A tryptophan on a strand of the flagellar assembly factor FliW, from Acidobacteriota, lies amid a patch of nonpolar side chains, and a three-helix minibinder of 64 residues is modeled against it.

Target sequence: MIKVPSITFGDIEIDDHKVYQFDKGIPGLRGIHKYAIVEAEDTEPVKWLQALEPPYITLMMLDPAIVDSDYSVNLTDEHLKILGNPTMQEVFLMVLIVVPEDAHNMTANLLAPLVFNLAARKALQVVVEGSPEMLRVKVIKD

Starting binder sequence: MSERSLEEIGEIILEMARNYLKNGGDPRLAAMQFFGGDALSDEEYEKRVEETAKELESIKEAFR

In silico complex, binder last:
Amino acid sequence: MIKVPSITFGDIEIDDHKVYQFDKGIPGLRGIHKYAIVEAEDTEPVKWLQALEPPYITLMMLDPAIVDSDYSVNLTDEHLKILGNPTMQEVFLMVLIVVPEDAHNMTANLLAPLVFNLAARKALQVVVEGSPEMLRVKVIKD
Amino acid sequence: MSERSLEEIGEIILEMARNYLKNGGDPRLAAMQFFGGDALSDEEYEKRVEETAKELESIKEAFR
Repeated sequence: MIKVPSITFGDIEIDDHKVYQFDKGIPGLRGIHKYAIVEAEDTEPVKWLQALEPPYITLMMLDPAIVDSDYSVNLTDEHLKILGNPTMQEVFLMVLIVVPEDAHNMTANLLAPLVFNLAARKALQVVVEGSPEMLRVKVIKD
Repeated sequence: MSERSLEEIGEIILEMARNYLKNGGDPRLAAMQFFGGDALSDEEYEKRVEETAKELESIKEAFR
């Protein structure tokens, strides 16, 4: 068990076996390599990506299928190598979200999904080919 | 499946951010956590966070 002073959740304990390694870090957060996925009942289906290193921030994610049911990504050989050469069954995707002052305008970043290897416990944020509009896709449709 | 809509969940998240700031939380960390997810590069991320932190600093002062 790892003890984490989460900015979001206070003092929590994380199972060592649920730690994901971001060997390349996340853009803007390159010095943080260890994260865990935390679920909070009050905010489901939002998943929280909890940093296990200072400053212990917690990023917000959604399953991209919630935003676009046909969403998929193509990974290069380099991406797969960094991820520990997963099979398709070992991979899942999440997308970071931003909640502005008006929650109705919540967006998801479909241009740069997070790719997780469930088996090797490695992860990577990948910038995919797409239009600029994919960077801030409205989650709540009018 | 949650009974709450995504809009309601977003409102809960915003209230969490406001409470963090109200209780003396760091505007830069709030910016990183709640508003940094739509950057593609280290440079864009830093610019985004700095701009947002300045806005959140103004909001934090209003809670005093």

Every structure and outcome here is computed, and none rests on a binding measurement. In the starting model, the binder's Ile13, Met16 and Phe34 gather around that tryptophan, the target's Trp48. The loop after binder helix 2 runs past the target's Asn109, Leu135 and Arg136, and helix 3 meets the target loop from Gly28 to Arg30. Each candidate carries replacements in the binder and is compared with the reference, the best design so far.

The I13M+G37M candidate looks like a step backward in predicted binding. In helix 1, Met13 keeps the target's Trp48 and Met60 but gives up Val46 and Val99, which isoleucine reached. In the loop, Met37 retains glycine's backbone hydrogen bond to the target's Asn109 and adds contact with Leu29, Leu59 and Leu96. The binder's Ile12 and Phe34 each lose a contact too, so the added bulk may disturb the fit nearby.

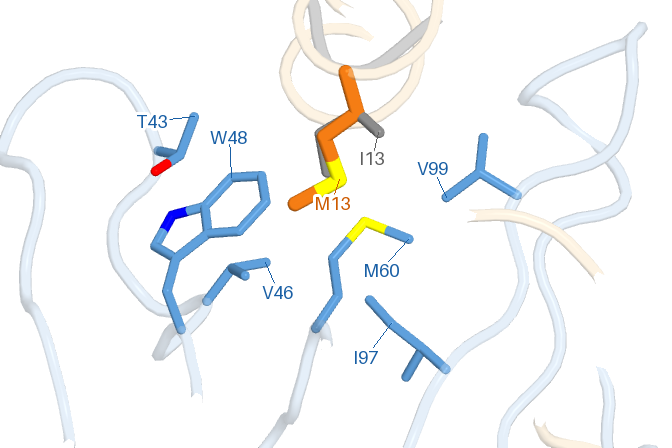
I13M near the target's Val46, Trp48, Met60 and Val99, with the old side chain gray, the new one orange and target residues blue. Each close-up shows one of several predicted models, with close polar atoms joined by dashes; the text follows the consensus of the predictions, so the two can differ.

Modeled next is L40V, which appears to enhance binding. This loop residue stays against the target's Leu111 and trades Leu135 for Val127. The binder's Asp38 also leaves Leu135, but its Ala39 gains a backbone hydrogen bond to the target's Asn109, suggesting that the loop settles more favorably. This candidate becomes the reference.

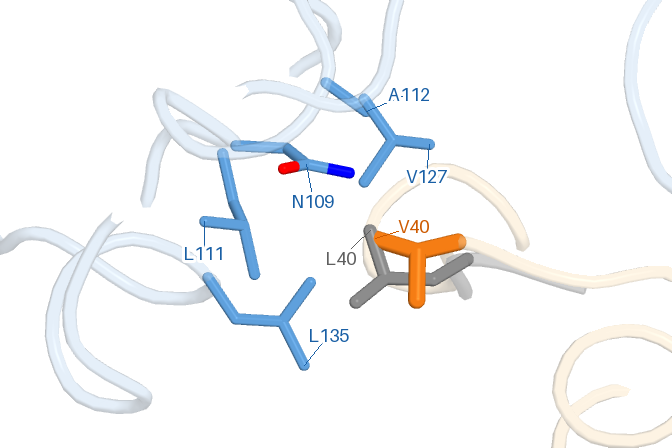
L40V with the target's Asn109, Leu111, Val127 and Leu135.

Swap in A39S+E55Y and the binder is predicted to bind much like the reference. Ser39 makes the same bond to the target's Asn109, as a backbone interaction allows. In helix 3, Tyr55 forms a hydrogen bond to the target's Glu101 where glutamate had no lasting partner, without evident benefit. Neither replacement is kept.

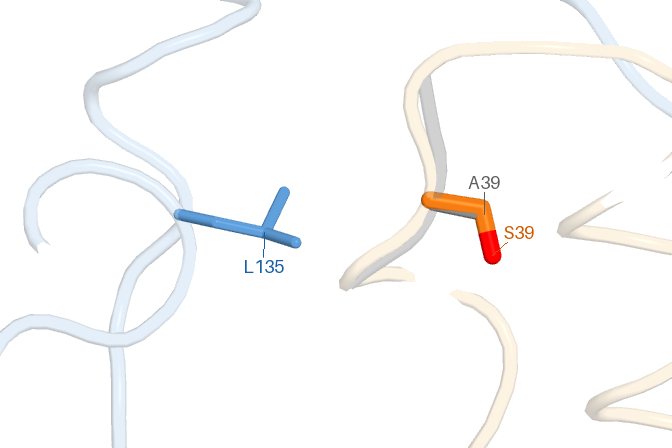
A39S beside the target's Leu135.

For Q33I+V40Y, the computed verdict is favorable. In helix 2, Gln33 made hydrogen bonds to the target's Thr8 and the backbone of Thr58; Ile33 instead rests against Ile7 and Ile57. Tyr40 leaves the target's Leu111 and Val127 for Leu135. Nonpolar burial may repay the lost hydrogen bonds, although the credit cannot be divided between the replacements. Both enter the reference.

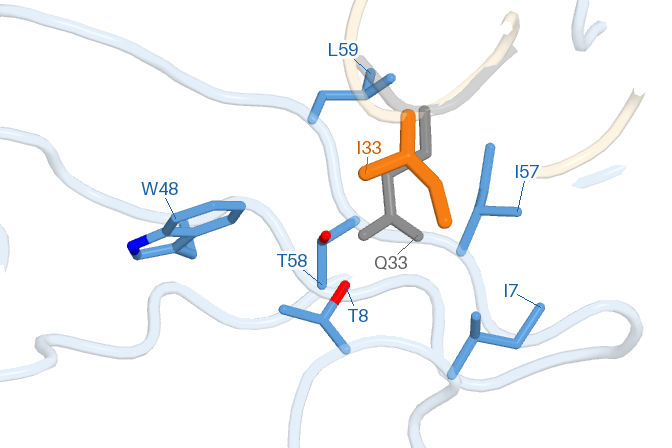
Q33I among the target's Ile7, Thr8, Ile57 and Thr58.

M32I+Y40M looks like a long step backward in the model. Ile32, in helix 2, touches the target's Ile57 as methionine did, and Met40 reaches Leu111 and Val127 as well as Leu135. However, the binder's Ala39 loses its bond to the target's Asn109, and its Glu7 slips off Ala103. A shifted loop or a β-branched residue in the helix could be responsible. The reference stands.

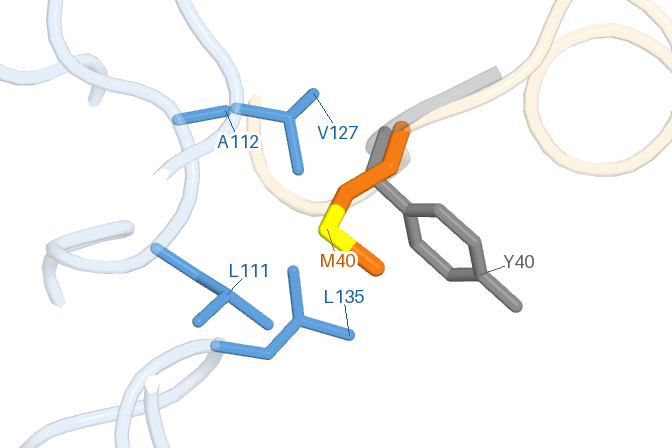
Y40M with the target's Leu111, Val127 and Leu135.

In the case of F35Y+R48V, modeled binding appears unaffected. Phe35, in helix 2, only grazes the target's Val98 to Pro100, whereas tyrosine settles against Val98. Val48, in helix 3, removes a positive charge near the target's Arg136 and makes no regular contact. Relieving that repulsion brings no evident gain in this pairing, which is set aside.

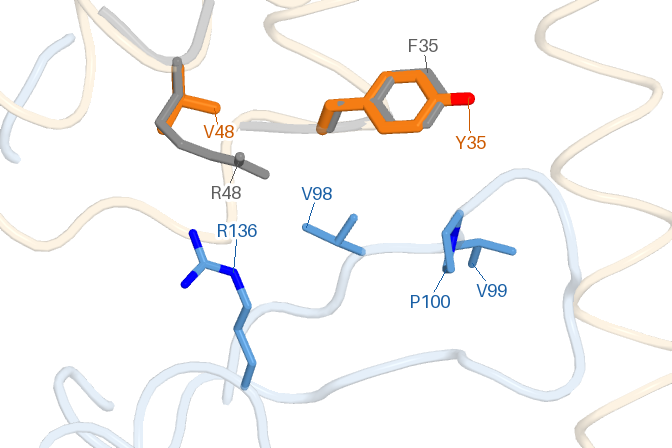
F35Y+R48V near the target's Val98, Val99, Pro100 and Arg136.

With D38A+Y45F, the binder ends up much weaker by prediction. Asp38, in the loop, lay against the target's Val98 and formed a salt bridge with Arg136; alanine scarcely reaches either. In helix 3, Phe45 keeps tyrosine's contacts with the target's Gly28 and Leu29 and adds Pro27. The lost salt bridge is the likelier cause, though the missing hydroxyl may contribute.

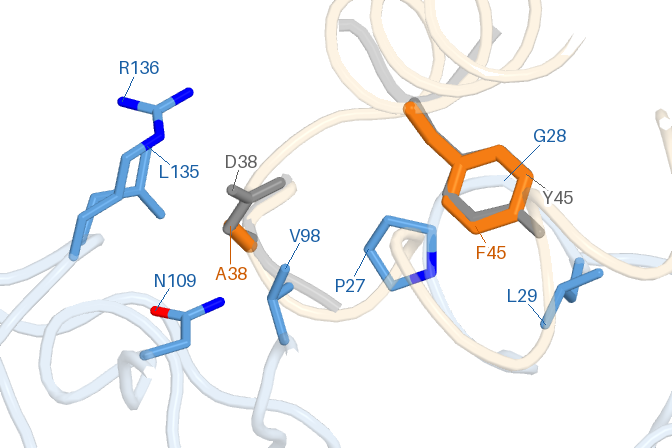
D38A+Y45F with the target's Pro27, Gly28, Leu29, Val98 and Arg136.

The prediction for M32Q+Y45M is strongly unfavorable. Gln32 abandons the target's Ile57 for a hydrogen bond to the backbone of Gly28, while Met45 touches Pro27 and Gly28 but loses Leu29. The binder's Leu29 and Ile33 both come away from the target's Ile7. One polar bond seems poor compensation for so much nonpolar packing.

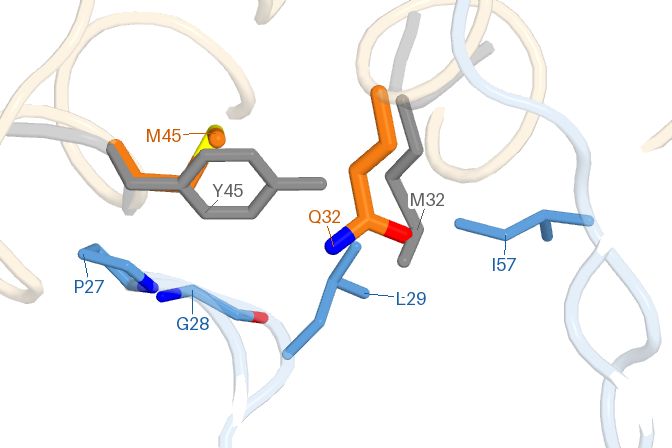
M32Q+Y45M beside the target's Pro27, Gly28, Leu29 and Ile57.

L6Y+E7F, early in helix 1, looks like a wash in the calculation. Tyr6 extends leucine's contacts with the target's Pro45 and Ile140 to Leu62, Ile66 and Val139. Phe7 removes a negative charge near the target's Asp102 and keeps Ala103 and His104, but loses Ile140. The contacts do not explain why this brings no gain, and the reference is unchanged.

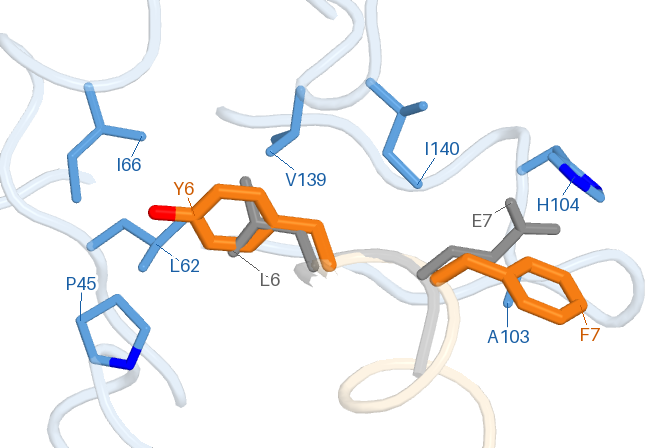
L6Y+E7F against the target's Pro45, Leu62, Ile66, Ala103, His104, Val139 and Ile140.

Modeling F34Y appears to leave binding as it was. Either ring, projecting from helix 2, lies against the target's Trp48 and Met60. The hydroxyl seems to be accommodated without finding a partner, and phenylalanine stays.

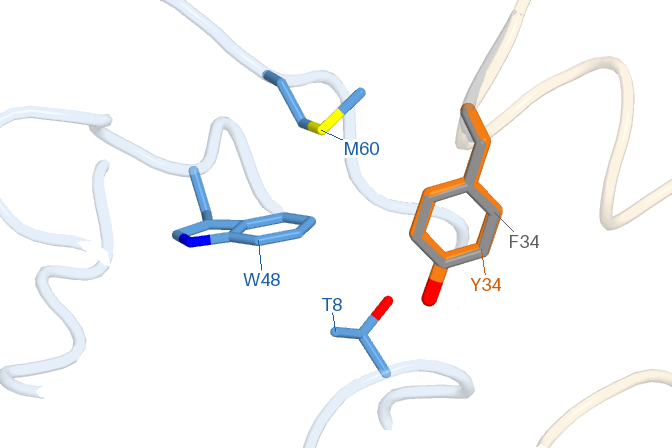
F34Y beside the target's Thr8, Trp48 and Met60.

Introduce E11L+G37Y and expected binding becomes far weaker. Leu11, in helix 1, firms up a marginal contact with the target's Ala103. Tyr37 reaches the target's Ile26, Leu96 and Gln125, with hydrogen bonds to Gln125 and the backbones of Pro27 and Ile97. Yet glycine's bond to the target's Asn109 disappears, and the binder's Phe34 leaves Met60. The ring may win its contacts by displacing the loop.

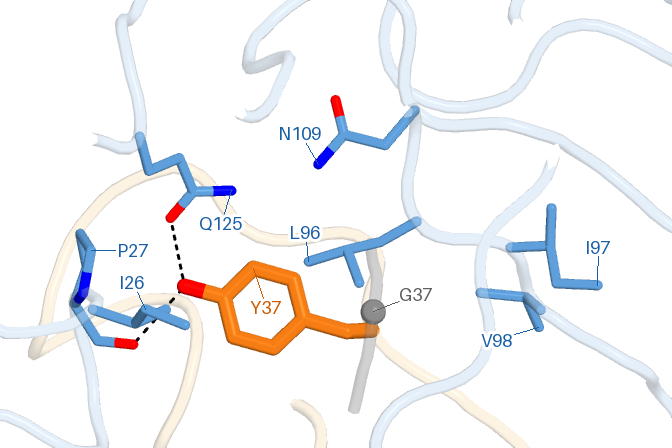
G37Y among the target's Ile26, Pro27, Leu96, Ile97, Asn109 and Gln125.

The computed effect of A39L+Y45Q is sharply unfavorable. Leu39 loses alanine's backbone bond to the target's Asn109 and only brushes its surroundings. Gln45 retains the target's Gly28 but not Leu29. Either loss could matter, and new contacts along binder helix 2 do not make up for them.

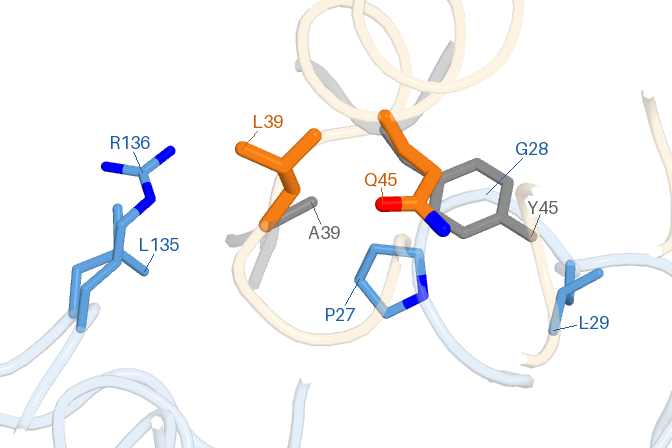
A39L+Y45Q near the target's Gly28, Leu29, Leu135 and Arg136.

I13V looks like a setback for predicted binding. Valine touches the same target residues as isoleucine, Trp48, Met60 and Val99, so the contacts alone do not explain the result. Being one carbon smaller, it probably fills the space less well. With the earlier methionine candidate, this suggests that both size and shape count here.

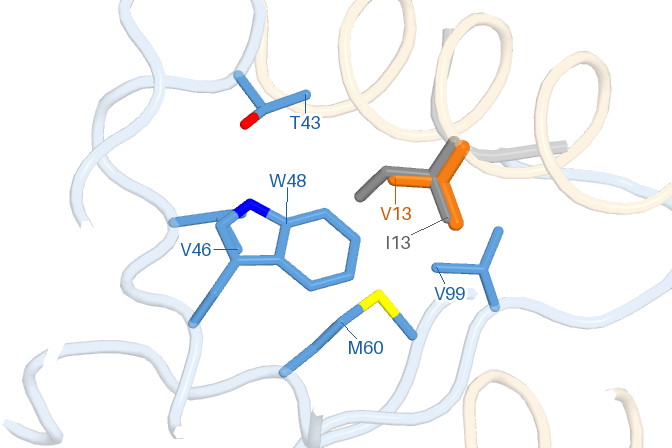
I13V with the target's Trp48, Met60 and Val99.

When S41Y is modeled, it appears to impair binding severely. Serine and tyrosine alike barely reach the target's Pro27 from the loop. The changes lie on either side: the binder's Ala39 loses its bond to the target's Asn109, and its Asp42 no longer packs against Arg30. The bulky ring seemingly reshapes the loop.

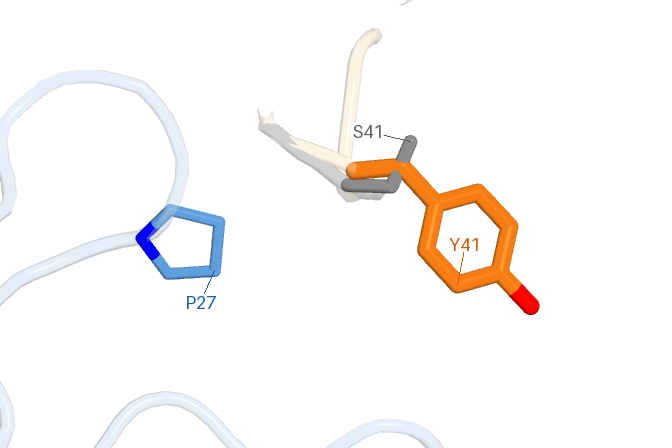
S41Y beside the target's Pro27.

Substitute Y40H+D42E and the result is a weaker binder in the model. His40 moves from the target's Leu135 to Leu111 and Val127. In helix 3, Glu42 preserves aspartate's salt bridge to the target's Arg30 and hydrogen bond to the backbone of Gly28, and adds Pro27. The cause is unclear, though a more polar ring among aliphatic side chains, or a longer acid, could carry a cost.

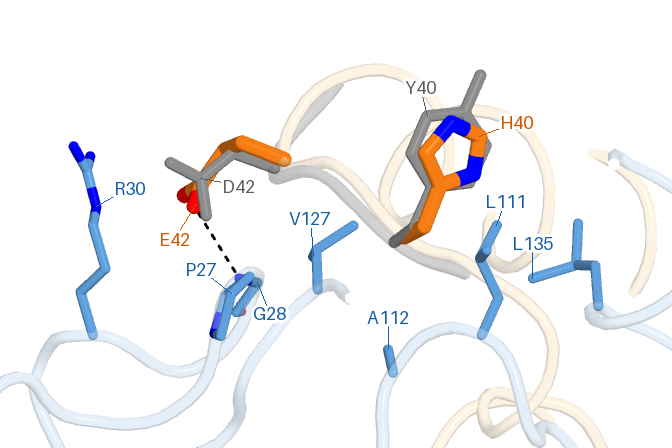
Y40H+D42E with the target's Pro27, Gly28, Arg30, Leu111, Val127 and Leu135.

For Y20R, the predicted effect is strongly unfavorable. Tyr20, in helix 1, rests on the target's Ile7, whereas the arginine candidate yields no reliable bound arrangement, so its contacts cannot be read. A flexible, charged side chain is plausibly a poor substitute on this nonpolar spot.

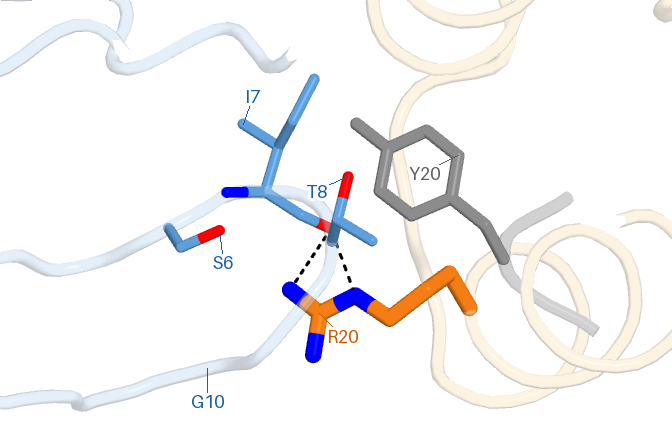
Y20R near the target's Ser6, Ile7, Thr8 and Gly10.

Y20F+F34Y looks like an even trade in predicted binding. Phe20 keeps the target's Ile7, and Tyr34 keeps Trp48 and Met60. Since F34Y alone is neutral, position 20 seems to need its ring more than its hydroxyl. The pair is not adopted.

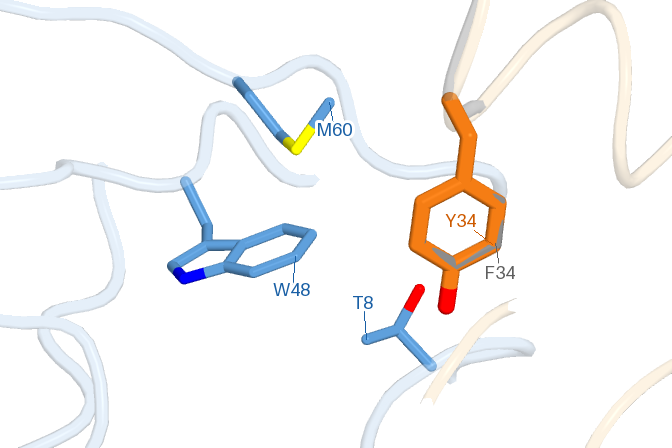
F34Y with the target's Thr8, Trp48 and Met60.

Modeled on its own, S41T appears to leave binding unchanged. Threonine, like serine, only skims the target's Pro27, while the binder's Tyr40 picks up Val127. The loop apparently accepts a small residue here much more readily than tyrosine. Serine is retained.

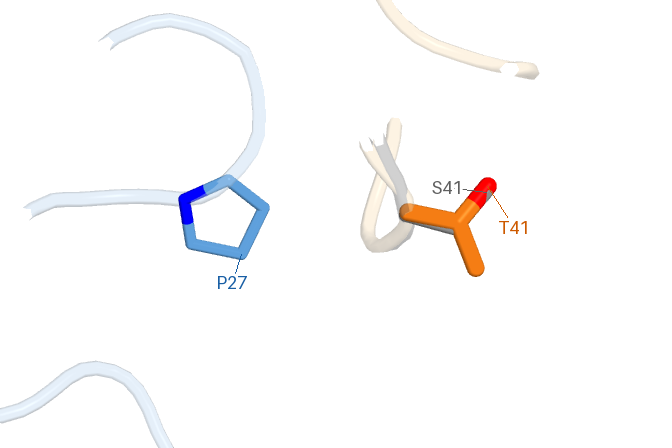
S41T next to the target's Pro27.

The best design overall carries Q33I+L40Y relative to the start, with position 40 reached by way of valine. It is predicted to bind better than the starting design, and its interface is modeled with confidence.

Final binder sequence: MSERSLEEIGEIILEMARNYLKNGGDPRLAAMIFFGGDAYSDEEYEKRVEETAKELESIKEAFR

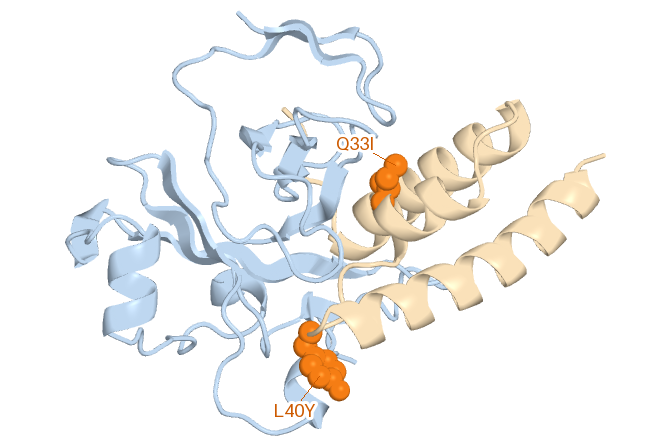
The final complex, with the target pale blue, the binder pale orange and the side chains that differ from the start as orange spheres.

For this target, the predictions favor nonpolar packing joined to a closely fitted loop. The target's Trp48 and Met60 are best met by isoleucine at binder position 13 and phenylalanine or tyrosine at 34. Its Ile7 and Ile57 suit an aromatic ring at binder position 20, with Met32 and Ile33 alongside. In the binder's loop, the favored pattern is Gly37 and a small residue at 39, both bonding through the backbone to the target's Asn109, then Tyr40 against Leu135 and serine or threonine at 41. The binder's Asp38 and Asp42 answer the target's Arg136 and Arg30, and its Tyr45 covers Gly28 and Leu29. The evidence for positions 32, 33, 37 to 39, 42 and 45, and for tyrosine at 40, comes from paired replacements and is less certain.

The models argue against valine at binder position 13, arginine at 20 and a large ring at 41, and more tentatively against bulk at 37 or 39 and removal of the acid at 38. Extra contacts at positions 6 and 55 bring no predicted gain in the pairs tried, while every candidate that breaks a loop hydrogen bond to the target's Asn109 is predicted to bind far more weakly.